# Side-chain choices in a minibinder for a DUF1902 protein

Our target was the DUF1902 domain-containing protein from Rodentibacter myodis.

Target sequence: MSVKNRLDRINPPYLVEVMYDVEDNVPSWIGTCDKLRLVTEGRTYEELQERVWEIAPEMHELQGYGKESDNIRISFIQTESHTEHQRLEM

Starting minibinder: MKSQRELFREQLELFKRSPEEADREAEEKLKEAEGSPSDFPLVKMVPISEEGGRPRYDLQLYVRRSSGPRIVASLEGTLEELEKKLQ

The predicted pose of the binder on its target:
């Protein structure tokens, strides 16, 4: 059992599902965390991650899971179809 | 800059004073055809269910994107639960 697997059992991360979407010819990265009831987006993957970290600590406390100052962990899970993958390579 | 907690709390307090005014104001801002960036971020309080005779609500935080308003966060609960979360 890896160190990461042990951490996930003891202090499980929030799961942020990440998808790449194009709307009106404007691409964006969208992140969703159902447990924290948050959804955000960024022009780049890095901007999305920054916006998630701006939102998640406060939502962690507001949802009643702990304190805003807690050292929460976040796993970003990217799912894409074959078609989406081909678009990203372009 | 107002925090997500402050935005949620302000809308909860408006709803407690006048649910009709709170709903009307949020709906008008969400429906405007050309949009006004100064109206965002905004919170809408939406009834979602009744369990055991206690209505439940969802406080939905909207931001303005080029594609229109988008929910970025929400808090669910009865009025009592929401008051406790937002103290």
């Amino acid at each position: 059992m890896s160190v990461k697997n042990r951490l996930d059992r003891i202090n499980p991360p929030y799961l942020v599902e990440v998808m790449y979407d194009v709307e009106d010819n404007v691409p964006s990265w969208i992140g969703t965390c159902d447990k924290l009831r948050l959804v955000t987006e960024g022009r780049t993957y890095e901007e999305l991650q920054e916006r998630v970290w701006e939102i998640a600590p406060e939502m962690h406390e507001l949802q009643g899971y702990g304190k805003e100052s807690d050292n929460i962990r976040i796993s970003f899970i990217q799912t894409e179809s074959h078609t989406e993958h081909q678009r990203l390579e372009m | 800059m107002k925090s997500q907690r402050e935005l949620f709390r302000e809308q909860l307090e408006l709803f407690k004073r006048s649910p009709e005014e709170a709903d009307r104001e949020a709906e008008e801002k969400l429906k405007e055809a050309e949009g006004s960036p100064s109206d965002f971020p905004l919170v809408k309080m939406v009834p979602i269910s009744e369990e055991g005779g206690r209505p439940r609500y969802d406080l939905q935080l909207y931001v303005r994107r080029s594609s229109g308003p988008r929910i970025v966060a929400s808090l669910e609960g009865t009025l009592e639960e929401l008051e406790k979360k937002l103290q």

Every structure here, and every gain, loss or tie, was estimated by computation rather than measured.

## The first helix and the third strand

We began with Q4F, in the binder's first helix, and it was predicted to strengthen binding. Gln4 had rested against Ile55, Glu58 and Met59 on a target helix. Phenylalanine kept those neighbors and a backbone hydrogen bond to Glu58, while giving up glutamine's side-chain hydrogen bonds. Presumably a ring suited this partly greasy surface better than an amide did. This variant became the incumbent, the best design so far and the base for further changes.

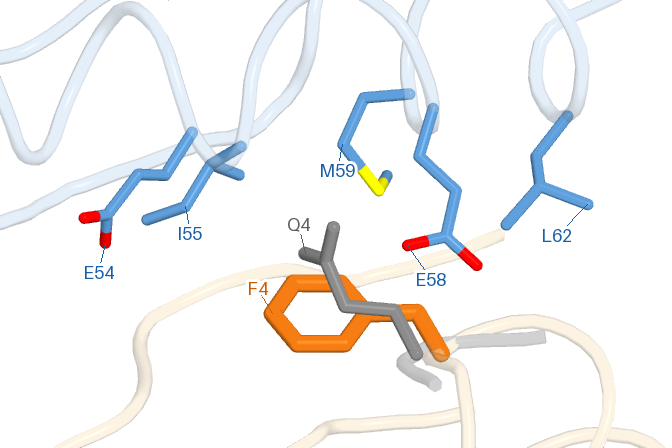
Q4F, with the old side chain in gray, the new one in orange, and target Glu54, Ile55, Glu58, Met59 and Leu62 in blue. Here and below, any dashes link polar atoms that lie close in one sampled model; the text follows the consensus of the predictions, so the two can differ.

Next came E25V, A73V and E76H together, and the calculation favored them. On the binder's third strand, Ala73 had touched target Met59, and valine reached Leu38 as well. His76 lay against target Arg37, replacing a salt bridge, while position 25, in the second helix, had no lasting target contact either way. Better hydrophobic filling at 73 was a plausible explanation, though the credit could not be divided. All three changes were carried forward.

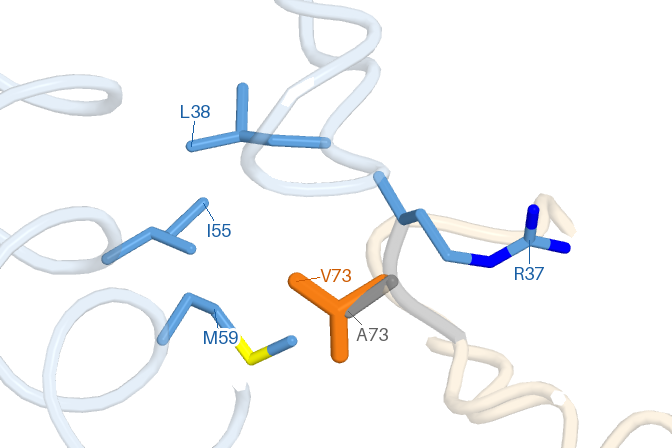
A73V beside target Arg37, Leu38, Ile55 and Met59.

With F8L, back in the first helix, the design was predicted to bind far worse. Phe8 had leaned on target Leu62, which leucine only grazed, and binder Phe4 lost its contact with target Met59. Being hydrophobic was apparently not enough here without the ring's reach or shape. The incumbent stayed.

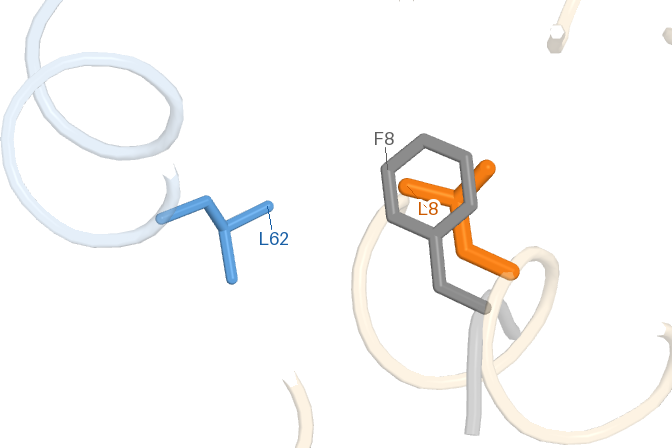
F8L next to target Leu62.

F4Q, a return to the starting residue, was computed to be unfavorable. Glutamine recovered its hydrogen bonds to target Glu58 and the Ile55 backbone. Binder Ser3 also bonded to Glu58, and binder Arg70 paired with target Glu41. Why would extra bonds fail to help? Perhaps because polar groups must shed water to form them, whereas burying a ring is often a net gain. Phe4 was retained.

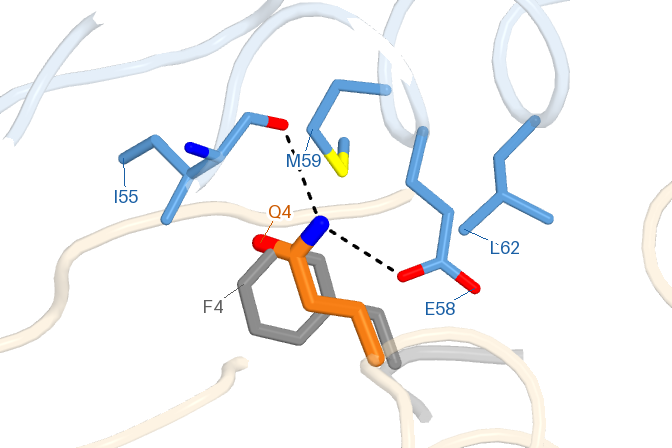
F4Q among target Ile55, Glu58, Met59 and Leu62.

## The strand pairing and its surroundings

S74D left predicted binding about the same. Binder Ser74 belonged to the stretch that paired with a target strand, its backbone bonded to that of Arg37. Aspartate preserved the pairing and added a salt bridge to Arg37, but binder Asp58 lost its own bridge to that arginine. One acid seemed simply to have replaced another, and the incumbent kept serine.

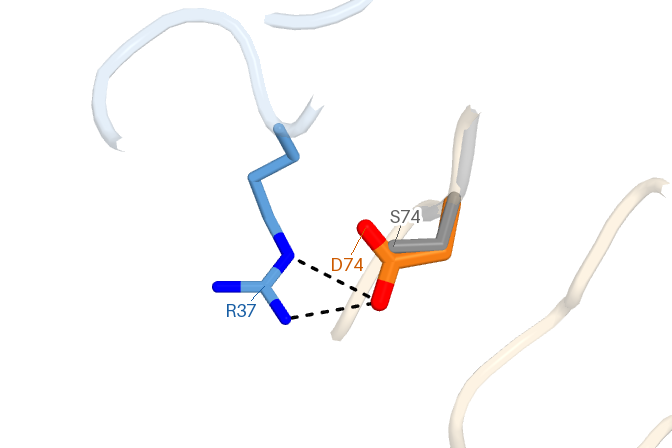
S74D alongside target Arg37.

The combination of S3T, I71R and K85M was computed to be neutral. Before and after, these binder positions only brushed the target: 3 at Glu58, 71 at Val39, and 85, in the third helix, around Leu62. Such marginal contact probably explained why even changes of charge mattered so little. None was adopted.

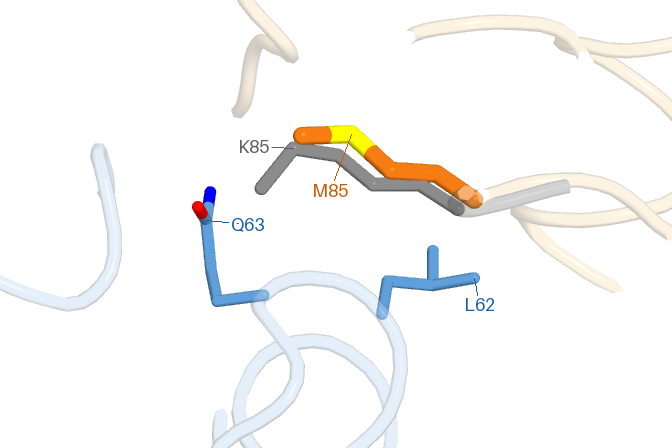
K85M near target Leu62 and Gln63.

Three tyrosines, R65Y, S74Y and K85Y, were strongly disfavored by the calculation. In a binder loop, Tyr65 traded a salt bridge with target Glu41 for packing against Glu41 and Arg51 and a hydrogen bond to Thr40. Tyr74 kept the backbone pairing but lost serine's other hydrogen bonds to target Arg37 and Gln63, and Tyr85 found no steady partner. Binder Arg5 and Asp58 lost their salt bridges too. New contacts with Glu41 from binder Ser67 and Arg70 evidently did not compensate, and the variant was dropped with no single culprit identified.

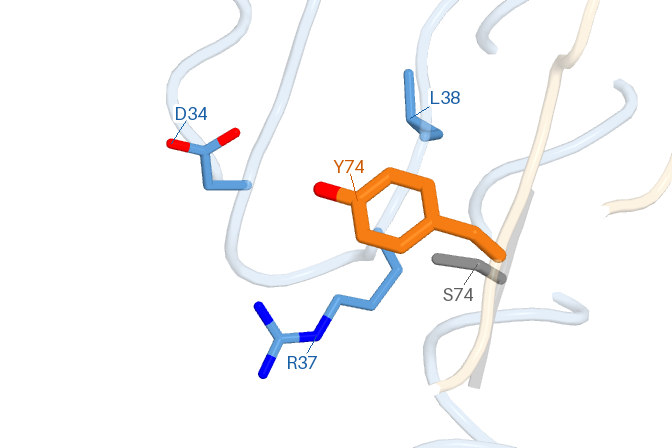
S74Y with target Asp34, Arg37 and Leu38.

D58E, V73Y and L86A were together predicted to weaken binding greatly. In the incumbent, Asp58 had paired with target Arg37, Val73 had nestled against Leu38 and Met59, and Leu86 had skimmed Leu62. The variant could not be placed reliably on the target, so there were no new contacts to read. Tyrosine may have been too bulky at 73, but the other changes could also have contributed. The incumbent stood.

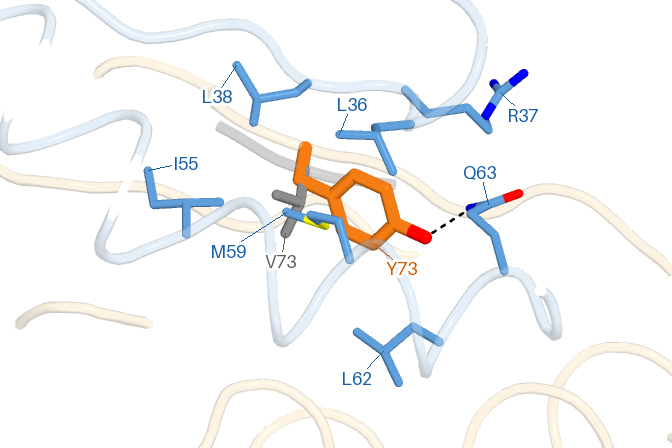
V73Y amid target residues including Leu38, Ile55, Met59 and Leu62.

The variant carrying F8I and V72D was predicted to bind much worse and was set aside. Like leucine before it, Ile8 hardly reached target Leu62. Asp72 maintained the backbone pairing with target Val39, though it put a charge beside that nonpolar residue, and the binder loop lost its salt bridges to target Glu41 and Glu23. Given F8L, losing the ring might have been enough, so the cost of Asp72 remained unknown.

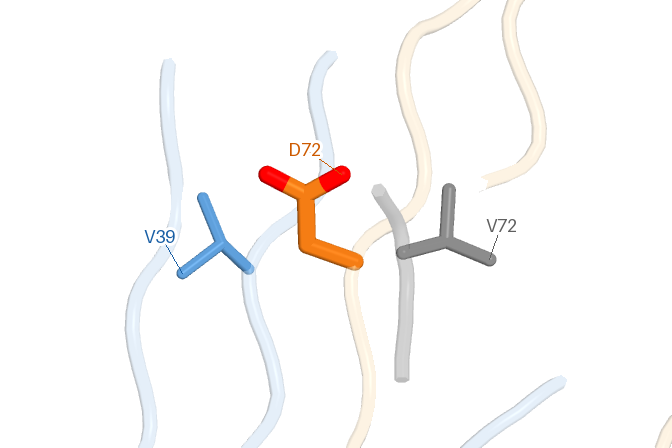
V72D opposite target Val39.

On its own, V73H was computed to be highly unfavorable. Where valine had fitted against target Leu38 and Met59, the histidine variant gave no trustworthy arrangement of the complex. This time position 73 was isolated, and the likely lesson was that a polar, rigid ring suited this hydrophobic spot poorly. Valine stayed.

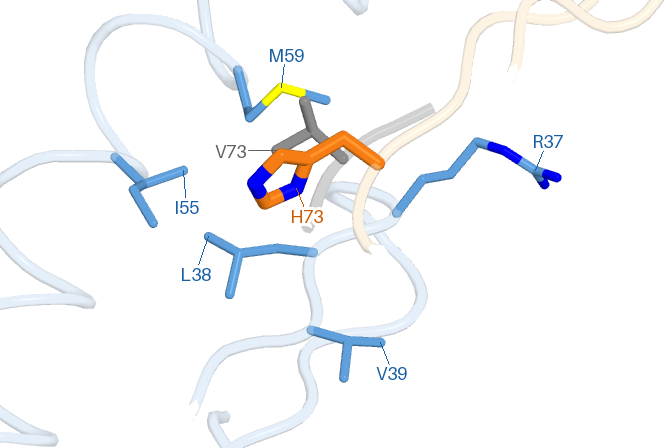
V73H beside target Arg37, Leu38, Val39, Ile55 and Met59.

## The face of the target helix

The calculation heavily disfavored S3F, F4K and R65K as a group. The new Phe3 lay across target Glu58, Met59 and Leu62, but Lys4 retained only a glancing contact with Glu58, and Lys65 did not keep arginine's bridge to target Glu41. In this combination, at least, a ring one position earlier did not appear to substitute for Phe4. Nothing was carried forward.

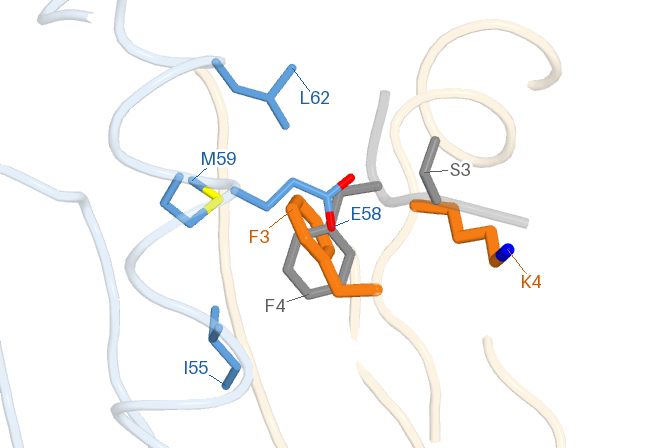
F4K and S3F with target Ile55, Glu58, Met59 and Leu62.

F8A was predicted to weaken binding sharply. Alanine made no lasting contact with the target, and binder Phe4 shifted onto target Leu62, abandoning its packing against Ile55 and Glu58. It looked as though one ring had moved to cover for the other at the expense of its own site. The incumbent kept both.

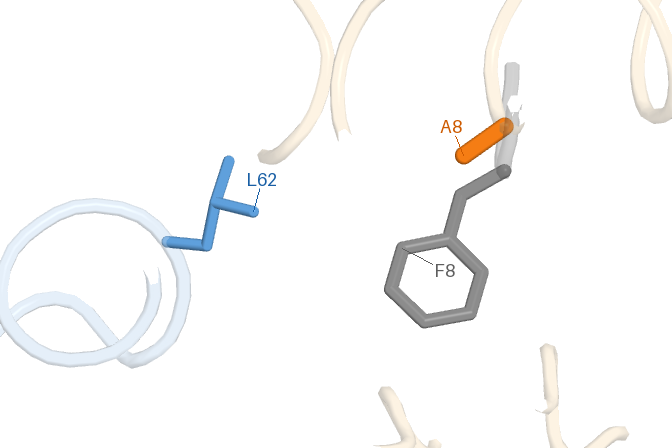
F8A near target Leu62.

## The third strand and the adjoining loop

For S74L, the computed effect was strongly unfavorable. Serine had made hydrogen bonds with target Arg37 and Gln63, whereas the leucine variant yielded no dependable bound structure. Since aspartate had been tolerated, the position seemed to prefer something small and polar, although no new contacts were available to confirm that. Serine remained.

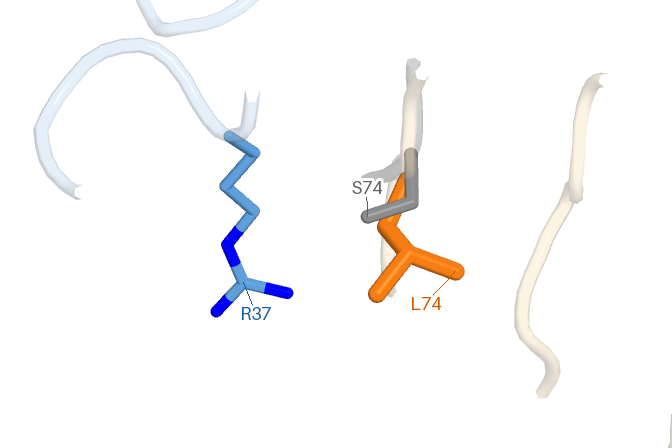
S74L next to target Arg37.

With P41V and V73L, the design was predicted to bind better. Leu73 held valine's contacts with target Leu38 and Met59 and extended to Ile55. Position 41, in the binder's first strand, had no steady target contact before or after. In the loop, binder Pro69 settled against target Glu41 and Arg51, and Arg70 gained a backbone hydrogen bond to target Thr40. Meanwhile, the bridges from binder Arg65 to Glu41 and from Arg70 to Glu23 disappeared, as did Phe4's contact with Met59. Leucine's longer reach offered a reasonable explanation, but removing a proline could have helped indirectly. Both changes entered the incumbent.

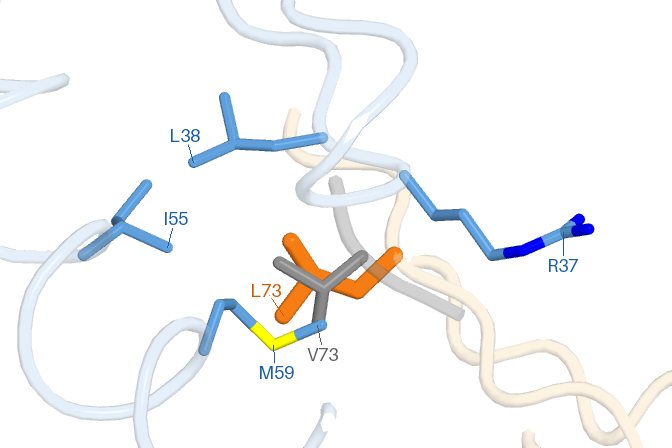
V73L among target Arg37, Leu38, Ile55 and Met59.

R5Y with V72Y made no appreciable difference to predicted binding. Tyr5, in the first helix, preserved arginine's backbone bond to target Glu58 and its packing against Leu62, but lost the bridge to Glu61. Tyr72 added packing to its backbone pairing with target Val39, and binder Arg70 regained its bridge to target Glu23. Gains and losses may have canceled, and the incumbent was unchanged.

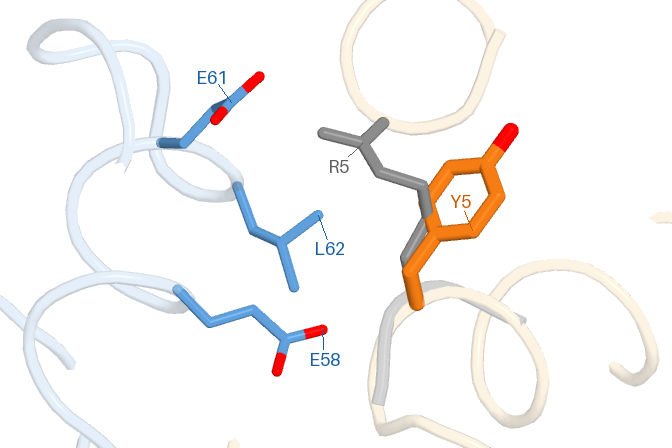
R5Y beside target Glu58, Glu61 and Leu62.

The neighboring changes S74T and L75S were strongly disfavored by the calculation and were discarded. Ser74 had made backbone bonds to target Arg37 and Gln63, and Leu75 had rested on Leu62. The variant's position on the target was too uncertain to interpret. Loss of the hydrophobic leucine was one possible cause, and threonine's extra branch was another.

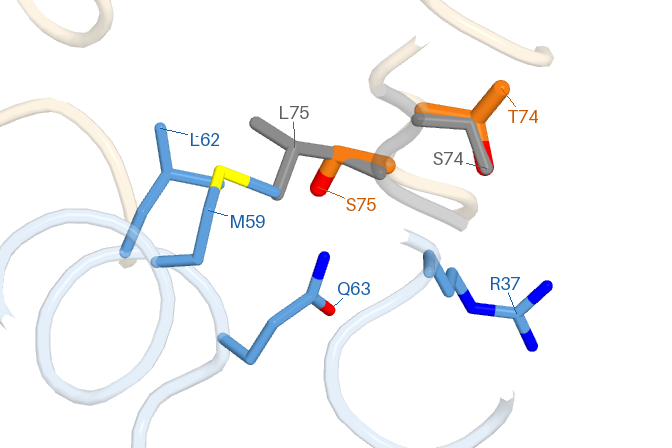
S74T and L75S with target Arg37, Met59, Leu62 and Gln63.

D58F plus R70Y was predicted to bind far worse. By now binder Asp58 only grazed target Arg37, but Arg70 had backbone bonds to target Thr40 and Glu41, along with a salt bridge to the latter. Tyrosine could not have supplied that charge, yet without a credible model of the complex, neither change could be singled out. The incumbent held.

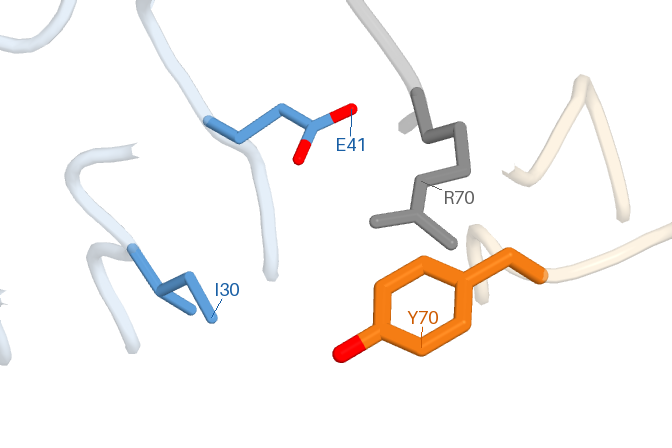
R70Y, with the variant superimposed on the earlier design's pose, near target Ile30 and Glu41.

L73V together with L75E was computed to be very unfavorable and was not kept. The leucines had covered target Leu38, Ile55, Met59 and Leu62 between them, and their replacements produced no reliable binding geometry. Valine at 73 had served in an earlier incumbent, so suspicion fell more on placing a charge at 75, beside Leu62, though that change was never tested alone.

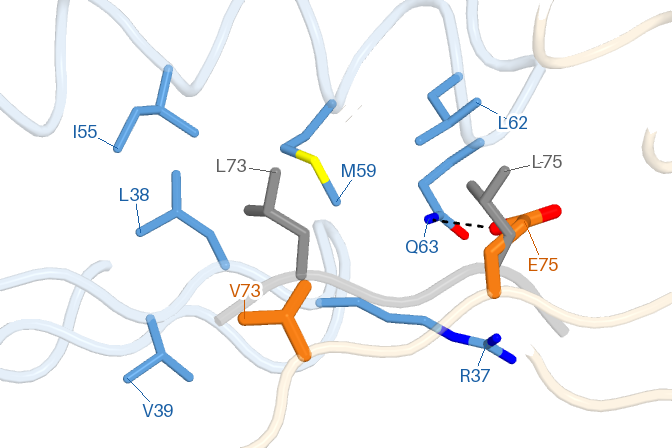
L73V and L75E amid target residues including Leu38, Ile55, Met59 and Leu62.

## The whole interface

The best design overall carried Q4F, E25V, P41V, A73L and E76H relative to the start. It was predicted to bind far better than the starting design, and its interface was modelled with confidence.

Its sequence: MKSFRELFREQLELFKRSPEEADRVAEEKLKEAEGSPSDFVLVKMVPISEEGGRPRYDLQLYVRRSSGPRIVLSLHGTLEELEKKLQ

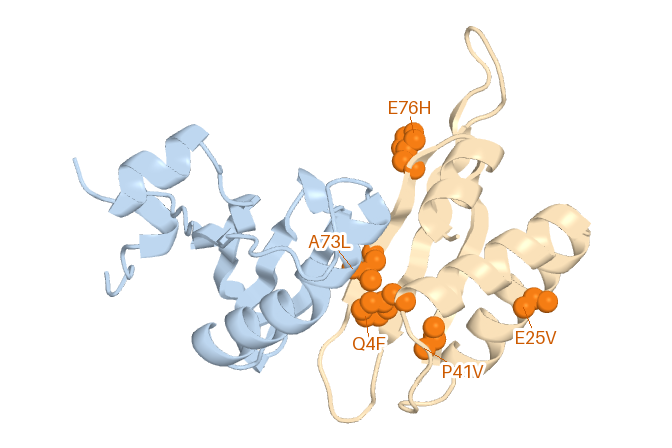
The final complex, with the target in pale blue, the binder in pale orange, and side chains that differ from the start as orange spheres.

So what did this target want from a binder? The predictions favored a paired strand with hydrophobic packing beside it. Binder positions 72 and 74 bonded through their backbones to target Val39 and Arg37. Between them, position 73 did best with an aliphatic side chain, with leucine spanning target Leu38, Ile55 and Met59. Position 74 accepted small, polar serine or aspartate. Along the target helix, the predictions favored phenylalanine at binder position 4, against Ile55 and Glu58, and at position 8, against Leu62, which binder Leu75 also covered.

Around that core, binder Arg5 and Arg70 paired with target Glu61 and Glu41, and binder His76 lay against Arg37, although none was shown to be essential. Extra polar contacts did not reliably improve predicted binding.

The clearest things to avoid, according to the calculations, were a smaller aliphatic residue at binder position 8, glutamine at 4, histidine at 73 and leucine at 74. Lysine at 4, tyrosine at 70, 73 or 74, and a polar or charged residue at 75 also looked risky, but they were disfavored only in combination with other changes.